# An antibody Fv against a Cellulosimicrobium DUF4240 protein

A helical tryptophan, flanked by acidic side chains, marked the site on this target, a DUF4240 domain-containing protein from Cellulosimicrobium. All structures and binding outcomes here were computed, and none was checked by experiment.

Target sequence: MADRWRTEIDALLADDVSALERQVLADYEITDAELAEARDAYARCMSDRGLEADFGDGDGFSYGATQESQDAFRSASADPEAALDQIPTIADACADGTIWDIGLYYREMRSNPEGRSLLELWRECLESAGVDEIHDLTDQELQELVDDESYVPPPEVGTCVS

Starting Fv: VH: QVQLQESGPGLVKPSETLSLTCTVSGGSLSGYEWSWVRQPPGKGLEWIGYIFSNGFSRYNPSLKSRLTISVDMSKSQFSLTLSSATAADTAVYYCARDLSPYVPSPLAYWGQGTLVTVSS VL: DIVMTQSPLSLPVTPGEPASISCRSSQSLLYRSRHNLLAWYLQKPGQSPQLLIYLASFQASGVPDRFSGSGSGTDFTLKISRVEAEDVGVYYCMQYLEYPLTFGQGTRLEIK

Structure prediction before any mutation:
């Protein structure tokens, strides 16, 4: 599993994340059971706010508010015509700490397990060509190097990275 | 893979209603925001609005008073109507789906676009 | 509304040269101190827009690695490390932090 995903997950875990996110992301793998747990946490947050969330097969998903909850939002609002505009904002808030990052990386790592970035290929090709000094470069530093027009790698690197 | 295709009249008379339909295939309507975007000839892109499968929608405030977006789950279609058309509504109209469900995401899948000309 | 301002608006390049396009937003696009909700699109002549970059720096599926995005807050950059002839078209940034979704005015990349 590519250095890219490890680097990005390490950056997330350095910030303030939920207990669920820390537990699920700590081993750089997201199982189907862990995704289901994140979906359940999201649905509970939504239910506490008067919203219903329903996850279908695969990427299926819908949510709504009961008529009672819609009426409650309108009653509490200074602008009843716009009261329901807050519902997507609540849905977004419930996604934080539950499905937002867990769902993102579940999909990205399964659809792109190698990180599809050529950056990992550049590391391998440069190391195979004997350019060992790149071991200490961060991904950002390496990207800047390979994007630098004045940099001329060993000739075999061009074939290797292609 | 999801595919989107716009359909509707290419010519609309001033003051009449502009109507377009986007037909979706290769995927479910459920879970995603389905947008309309327009581009006047030679100009930039303007987001019109979206609809979600439960019927919830958001409209660009610049068009909100004339705009309706609707969804027909049984036909895998969503539609745009823009009343009181003027020459300023002449544009290529695109339908588009966002990248990811349940979180803010960019528009990732686009139809081919259809030109609508508003002219007498 | 969040205003997106691109520069340059016209960018003539020679094939094989790098290109850089700037996008500035009227307010920060940073969500929860983690993700910048900024996307880049290429619209090739006669085609619909194609998503290149999302979350300011994530490459969309099938997009060549010569396209990279960077930036945070209000200042964003799209880089093309070596321009190819098929890269011709108009590049747009778009914010998706809040509605309405808004695009930059576009940068026309042309082969000189």
């Amino acid at each position: 599993m590519a250095d890219r995903w490890r680097t990005e997950i390490d950056a997330l875990l350095a910030d303030d994340v939920s207990a669920l996110e820390r537990q699920v992301l700590a081993d750089y793998e997201i199982t189907d059971a862990e995704l289901a747990e994140a979906r359940d946490a999201y649905a509970r947050c939504m239910s506490d706010r008067g919203l219903e969330a329903d996850f279908g097969d695969g990427d299926g998903f819908s949510y709504g508010a009961t008529q009672e909850s819609q009426d409650a939002f309108r009653s509490a609002s200074a602008d009843p015509e716009a009261a329901l505009d807050q519902i997507p904002t609540i849905a977004d808030a419930c996604a934080d700490g539950t499905i937002w990052d867990i769902g993102l990386y579940y999909r990205e790592m399964r659809s792109n397990p190698e990180g599809r970035s050529l950056l990992e290929l550049w590391r391998e090709c440069l190391e195979s060509a004997g350019v060992d000094e790149i071991h200490d470069l961060t991904d950002q530093e390496l990207q800047e190097l390979v994007d630098d027009e004045s940099y001329v790698p060993p000739p075999e690197v061009g074939t290797c990275v292609s | 893979q999801v595919q989107l295709q716009e359909s509707g009249p290419g010519l609309v008379k001033p003051s009449e209603t502009l109507s377009l339909t986007c037909t979706v295939s290769g995927g479910s309507l459920s879970g995603y925001e389905w947008s309309w975007v327009r581009q006047p000839p030679g100009k930039g892109l303007e987001w019109i609005g979206y609809i979600f499968s439960n019927g919830f929608s958001r409209y660009n405030p610049s068009l909100k008073s004339r705009l309706t977006i609707s969804v027909d789950m049984s036909k895998s279609q969503f539609s745009l109507t823009l009343s009181s058309a003027t020459a300023a509504d002449t544009a290529v109209y695109y339908c588009a789906r966002d990248l990811s469900p349940y979180v803010p995401s960019p528009l990732a899948y686009w139809g081919q676009g259809t030109l609508v000309t508003v002219s007498s | 509304d969040i205003v997106m301002t691109q520069s340059p608006l016209s960018l003539p390049v020679t094939p094989g040269e790098p290109a850089s396009i700037s996008c500035r937003s009227s307010q920060s696009l940073l969500y929860r101190s983690r993700h910048n909700l900024l996307a880049w699109y290429l619209q090739k002549p006669g085609q619909s827009p194609q998503l290149l970059i999302y979350l300011a720096s994530f490459q969309a599926s099938g997009v060549p690695d010569r396209f990279s995005g960077s930036g945070s807050g209000t200042d964003f950059t799209l880089k093309i490390s070596r321009v190819e002839a098929e890269d011709v078209g108009v590049y747009y940034c778009m914010q998706y932090l809040e509605y309405p979704l808004t695009f930059g005015q576009g940068t026309r990349l042309e082969i000189k």

Numbering is sequential along each chain, and residues without a heavy-chain or light-chain label are the target's. Initially, CDR-H3 and CDR-L1 surrounded the tryptophan, W100, while CDR-H1 and CDR-H2 lay along the loop and strand from D59 to Y63. Each trial was compared with the baseline, the best design up to that point.

## CDR-H2, CDR-H3 and the surroundings of W100

In trial 1, heavy-chain S53Y + Y102I came out behind in the prediction. The serine had grazed S62, while the original tyrosine had rested against F55, F61 and I99 and hydrogen-bonded to R107. The mutant could not be placed reliably, so neither mutation could be singled out.

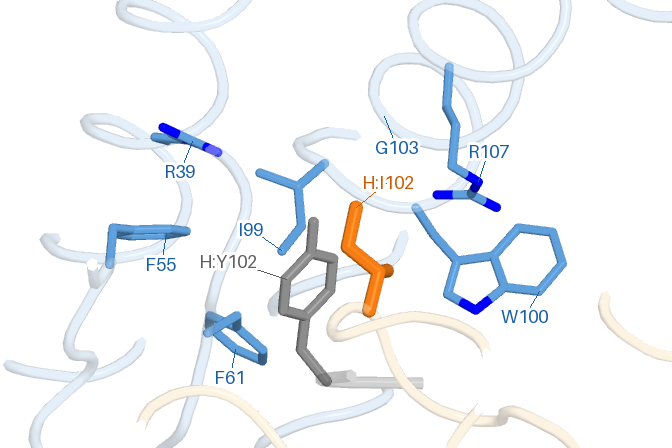
Heavy-chain Y102I near F55, F61, I99 and R107, with the old side chain gray, the new one orange and target residues blue. Dashes in these pictures mark polar contacts in a single prediction; some don't hold up in repeat predictions, and the text doesn't count them.

Trial 2, heavy-chain P104N, improved predicted binding and became the baseline. Proline had lain against D92 and W100. Asparagine kept the W100 packing and added a hydrogen bond to it, a plausible source of the gain, since proline's side chain cannot form one.

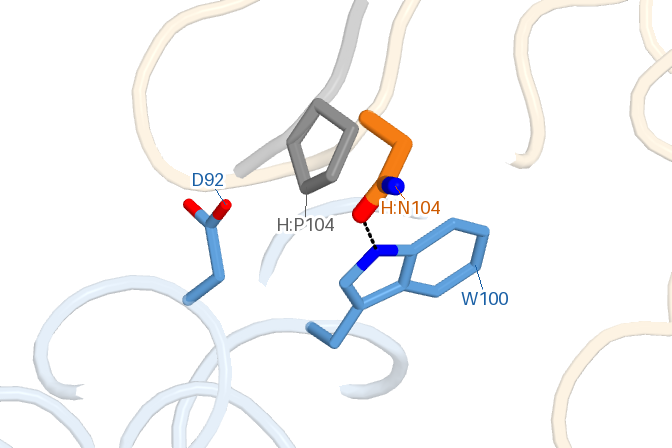
Heavy-chain P104N beside D92 and W100.

Heavy-chain F52Y, in trial 3, was disfavored by the calculation. Phenylalanine had touched F61 and Y63, but tyrosine kept only Y63, and CDR-H1 lost hydrogen bonds to D59 and the F61 backbone. The added hydroxyl may have disturbed the fit along this stretch.

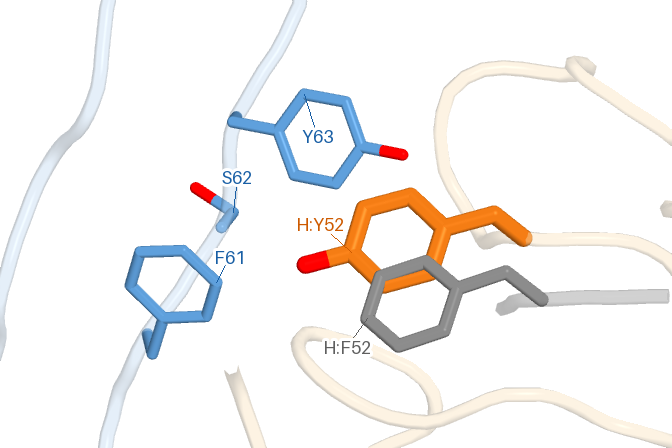
Heavy-chain F52Y beside F61, S62 and Y63.

Trial 4 combined heavy-chain P101F + light-chain Y31R, which outperformed the baseline in silico and were carried forward. Where proline had only brushed D59, phenylalanine packed against D59 and R107. Arginine preserved the tyrosine's contact with W100 and added salt bridges to D92 and D96, a good chemical match for an aromatic ring bordered by carboxylates. The pose also shifted, and each mutation's share was unclear.

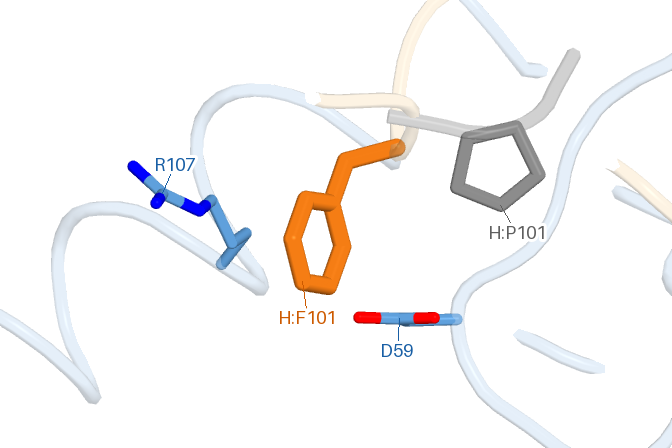
Heavy-chain P101F near D59 and R107, with the old binder overlaid on the new pose.

## CDR-H2 between strand and helix

With heavy-chain F56R in trial 5, predicted binding was greatly reduced. The ring had contacted Y63, G64 and I87, whereas arginine retained only Y63. The Fv moved, and heavy-chain R58 lost its salt bridge to D85. This largely nonpolar patch probably accommodated a charge poorly.

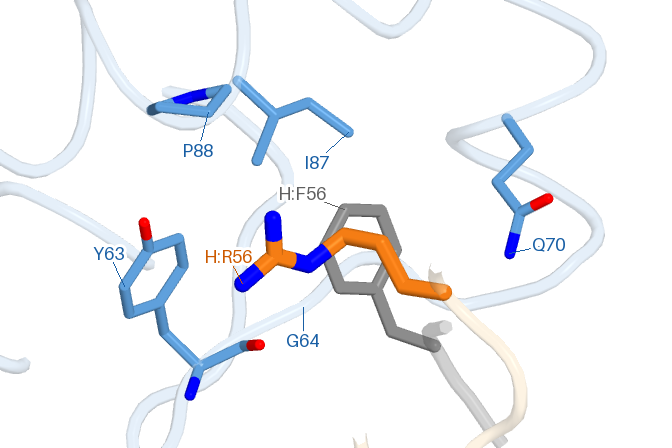
Heavy-chain F56R among Y63, G64 and I87.

Trial 6, heavy-chain R58N, left predicted binding essentially unchanged. Arginine's packing and salt bridge with D85 gave way to a glancing contact with P88, suggesting that this ion pair contributed little. As with any tie, the baseline stood.

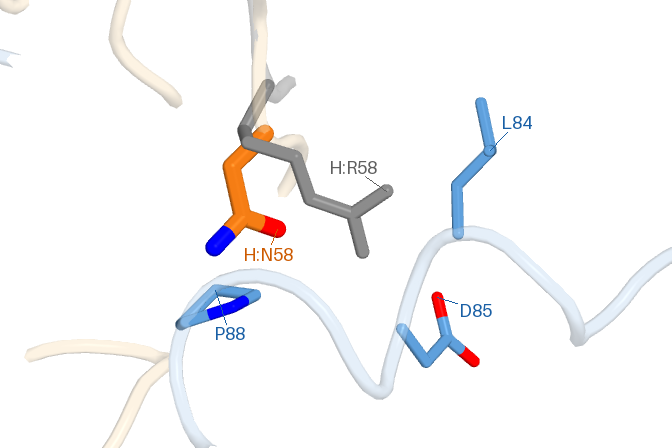
Heavy-chain R58N near L84, D85 and P88.

## The acidic patch and hydrophobic surfaces

In trial 7, heavy-chain S30G + light-chain R31M came out far behind in the prediction. Serine and glycine alike made only marginal contact near D54. Methionine lay against D92 and W100 but could not reproduce arginine's salt bridges to D92 and D96. The lost charge seemed the likelier cause, though the pairing left that open.

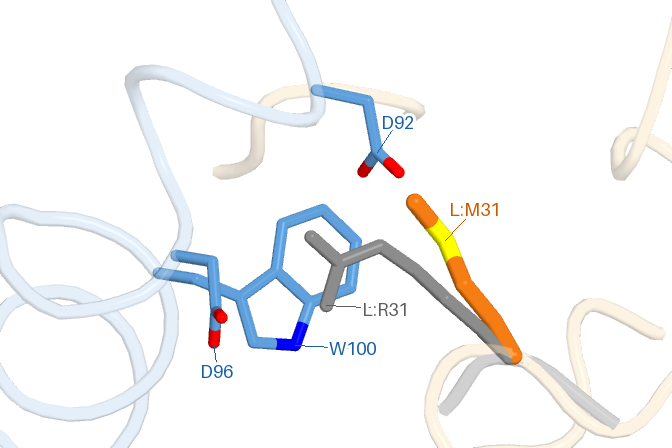
Light-chain R31M beside D92, D96 and W100.

Heavy-chain F56L, trial 8, was predicted to be harmless but brought no gain. Leucine gave up G64 while still reaching Y63 and I87. Set beside the arginine result, this suggested that hydrophobic character mattered more here than an aromatic ring.

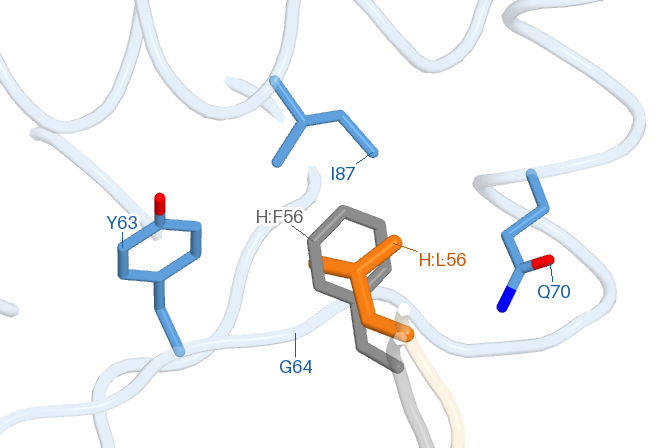
Heavy-chain F56L among Y63, G64 and I87.

Trial 9 paired heavy-chain Y102F + light-chain L55V and came out level in the prediction. Phenylalanine lost the tyrosine's hydrogen bond to E108, stayed against G103 and L104, and picked up L35. The shorter valine let go of L104, while light-chain F58 came into contact with it. The losses may have been minor or offset by the new packing.

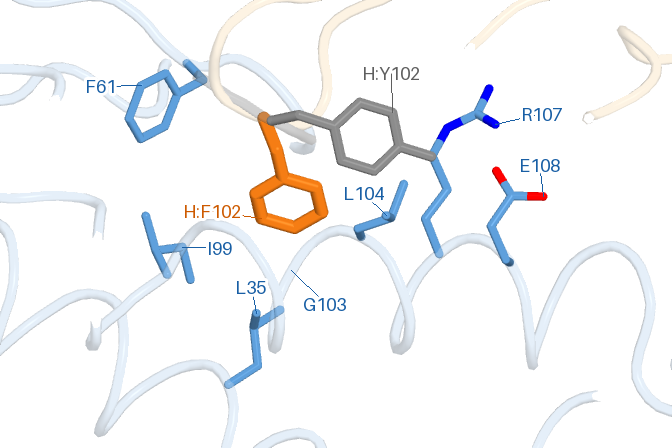
Heavy-chain Y102F near L35, G103, L104 and E108.

## The strand edge and CDR-L1

Heavy-chain N54S, in trial 10, was favored by the calculation and joined the baseline. Both side chains hydrogen-bonded to the Y63 backbone. Elsewhere, heavy-chain N104 gained packing against W100, while heavy-chain V103 drew away from F61 and A95. These contacts did not clearly explain the improvement.

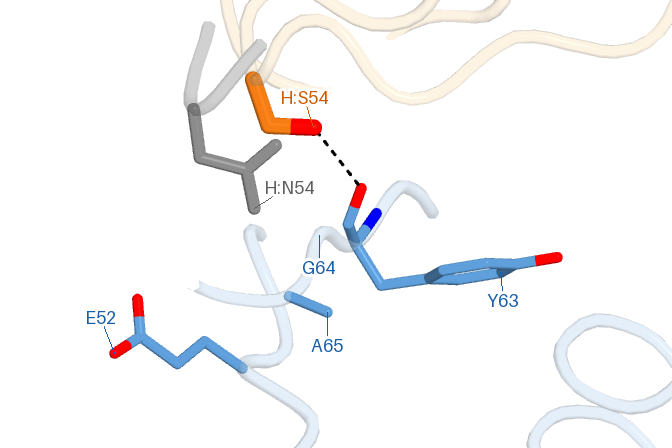
Heavy-chain N54S beside Y63, G64 and A65.

Trial 11, light-chain R32L, underperformed by a wide margin in silico. Leucine still touched D96, but arginine's salt bridges to D92 and D96 were gone. The pose shifted, and heavy-chain F56 lost Y63 and P88, so this charge may have helped position the whole Fv.

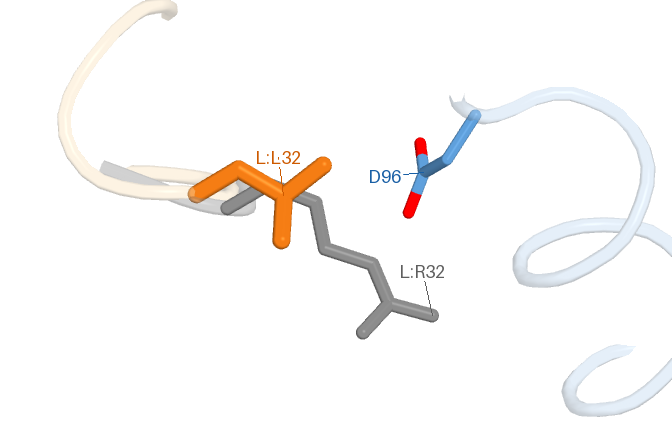
Light-chain R32L beside D96, with the old binder overlaid on the new pose.

For heavy-chain F52S in trial 12, predicted binding was about unchanged. Serine scarcely reached S62 and Y63, where the ring had packed. Heavy-chain S54 lost its hydrogen bond to Y63, while the backbone of heavy-chain G31 gained one to D54. The ring appeared dispensable, so the earlier tyrosine penalty more likely reflected a poorly accommodated hydroxyl than lost packing.

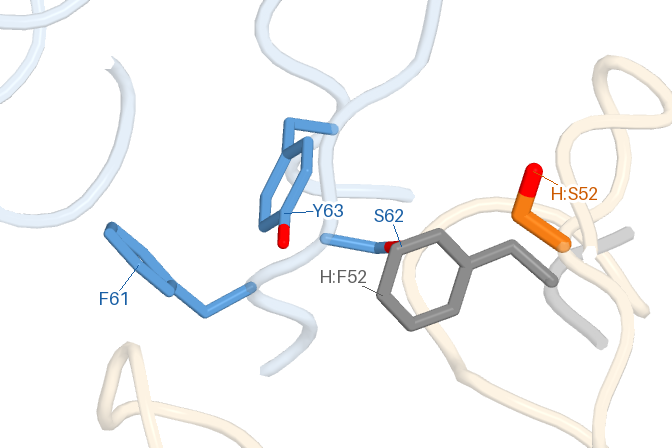
Heavy-chain F52S beside F61, S62 and Y63.

Light-chain R31I, trial 13, was strongly disfavored by the calculation. Isoleucine maintained contact with W100 but forfeited the salt bridges to D92 and D96. The Fv moved, and CDR-H1 lost hydrogen bonds to D59 and F61. This single mutation supported the reading of trial 7: nonpolar packing apparently could not substitute for the charge.

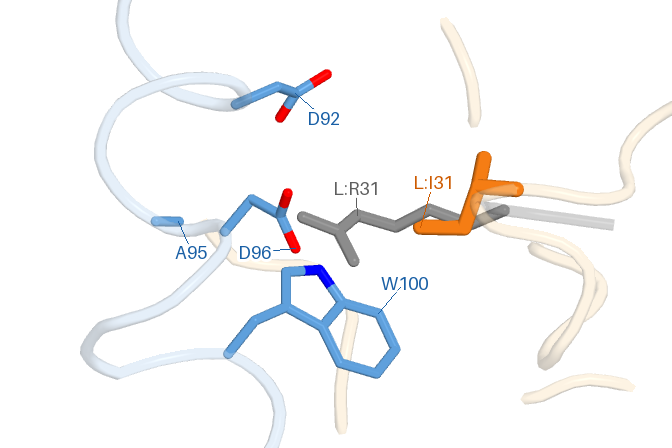
Light-chain R31I near D92, D96 and W100.

## The D59 loop and neighboring patches

In trial 14, heavy-chain G31L was predicted to be harmful. Glycine had shared a backbone-to-backbone hydrogen bond with F61. Leucine exchanged it for packing against D54, G60 and F61, and CDR-H2 lost hydrogen bonds to D54 and Y63. Its bulk probably prevented the close approach that glycine allowed.

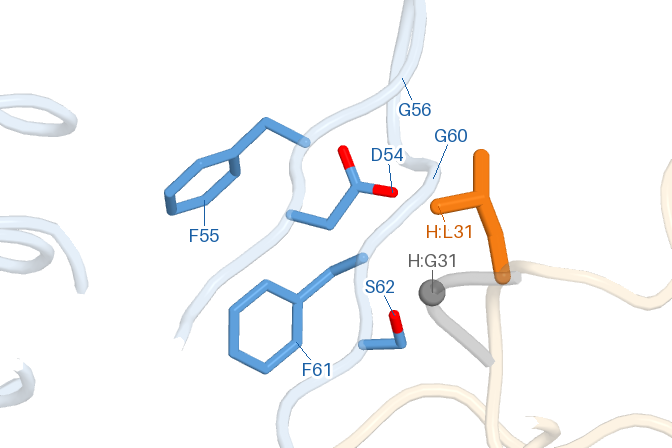
Heavy-chain G31L near D54, G60 and F61, with the old binder overlaid on the new pose.

Trial 15 applied heavy-chain F56L to the updated baseline, and the two performed alike in silico. Phenylalanine had contacted Y63, I87 and P88, while leucine met Y63, G64, Q70 and I87. Again, either hydrophobic side chain seemed able to span strand and helix.

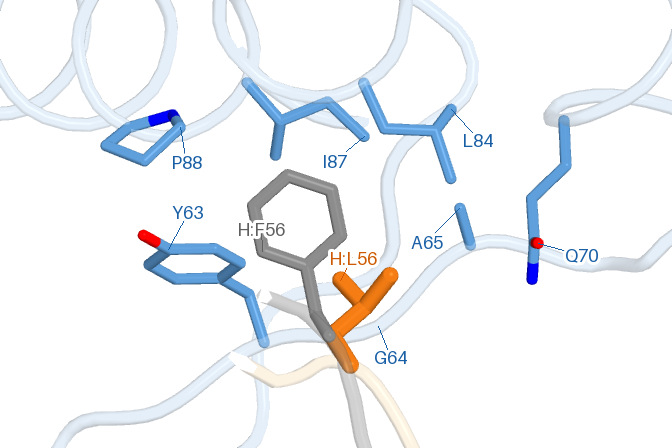
Heavy-chain F56L among Y63, Q70, I87 and P88.

Heavy-chain G31L + light-chain L55Y, in trial 16, sharply reduced predicted binding. The new leucine again traded the F61 backbone bond for packing, while tyrosine kept L104 and added W100. Because heavy-chain G31L alone had cost less, the tyrosine probably deepened the penalty in this combination, despite its extra contact.

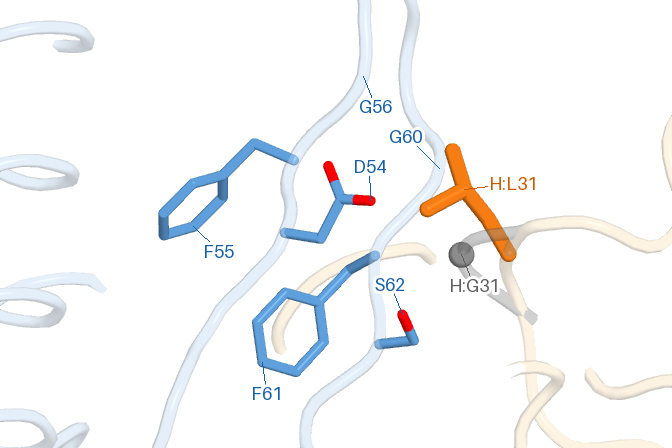
Heavy-chain G31L beside D54, G60 and F61, with the old binder superimposed on the new pose.

With heavy-chain Y32R + N104T in trial 17, predicted binding stayed about the same. Tyrosine had hydrogen-bonded to D59 and leaned on G60, whereas arginine formed a salt bridge with D59 and a hydrogen bond to its backbone. Threonine reproduced asparagine's hydrogen bond and packing with W100. Each replacement may simply have filled its predecessor's role.

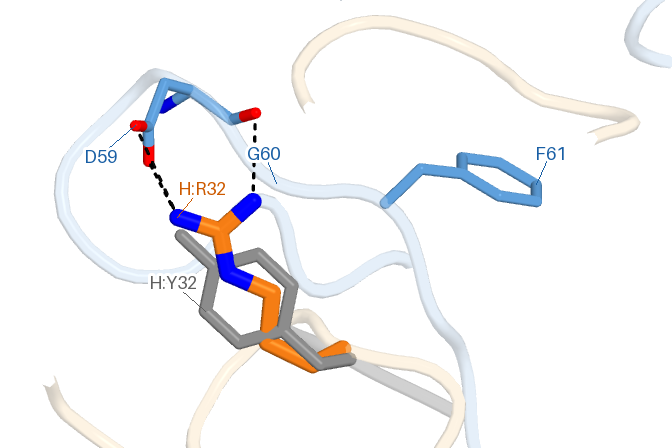
Heavy-chain Y32R beside D59, G60 and F61.

## The interface as a whole

The best design was the baseline set in trial 10, carrying heavy-chain N54S + P101F + P104N and light-chain Y31R. It came out far ahead of the starting Fv in the prediction, with a confidently modelled interface.

Final Fv: VH: QVQLQESGPGLVKPSETLSLTCTVSGGSLSGYEWSWVRQPPGKGLEWIGYIFSSGFSRYNPSLKSRLTISVDMSKSQFSLTLSSATAADTAVYYCARDLSFYVNSPLAYWGQGTLVTVSS VL: DIVMTQSPLSLPVTPGEPASISCRSSQSLLRRSRHNLLAWYLQKPGQSPQLLIYLASFQASGVPDRFSGSGSGTDFTLKISRVEAEDVGVYYCMQYLEYPLTFGQGTRLEIK

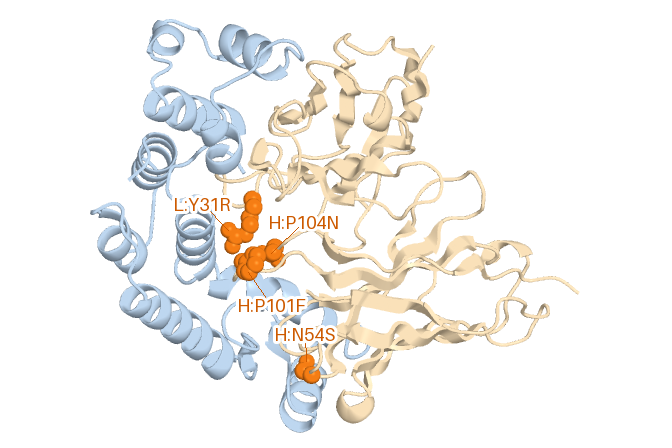
The final complex, with the target pale blue, the binder pale orange and side chains that differ from the start as orange spheres.

The predictions favored arginines at light-chain 31 and 32, facing D92 and D96, and a small hydrogen-bonding side chain at heavy-chain 104 against W100. They also favored phenylalanine at heavy-chain 101, though it was never tested alone. Along the loop and strand, they preferred glycine at heavy-chain 31, serine over asparagine at heavy-chain 54, and phenylalanine or leucine at heavy-chain 56. Heavy-chain 52 and 58 tolerated smaller polar residues.

The changes to avoid, by the same calculations, were nonpolar replacements for those light-chain arginines, bulk at heavy-chain 31, tyrosine at heavy-chain 52 and arginine at heavy-chain 56. Paired mutations gave weaker warnings against losing the ring at heavy-chain 102 or enlarging light-chain 55. Overall, the predictions rewarded positive charge at the acidic patch beside W100, nonpolar contact with Y63 and I87, and room for the backbones to meet at F61.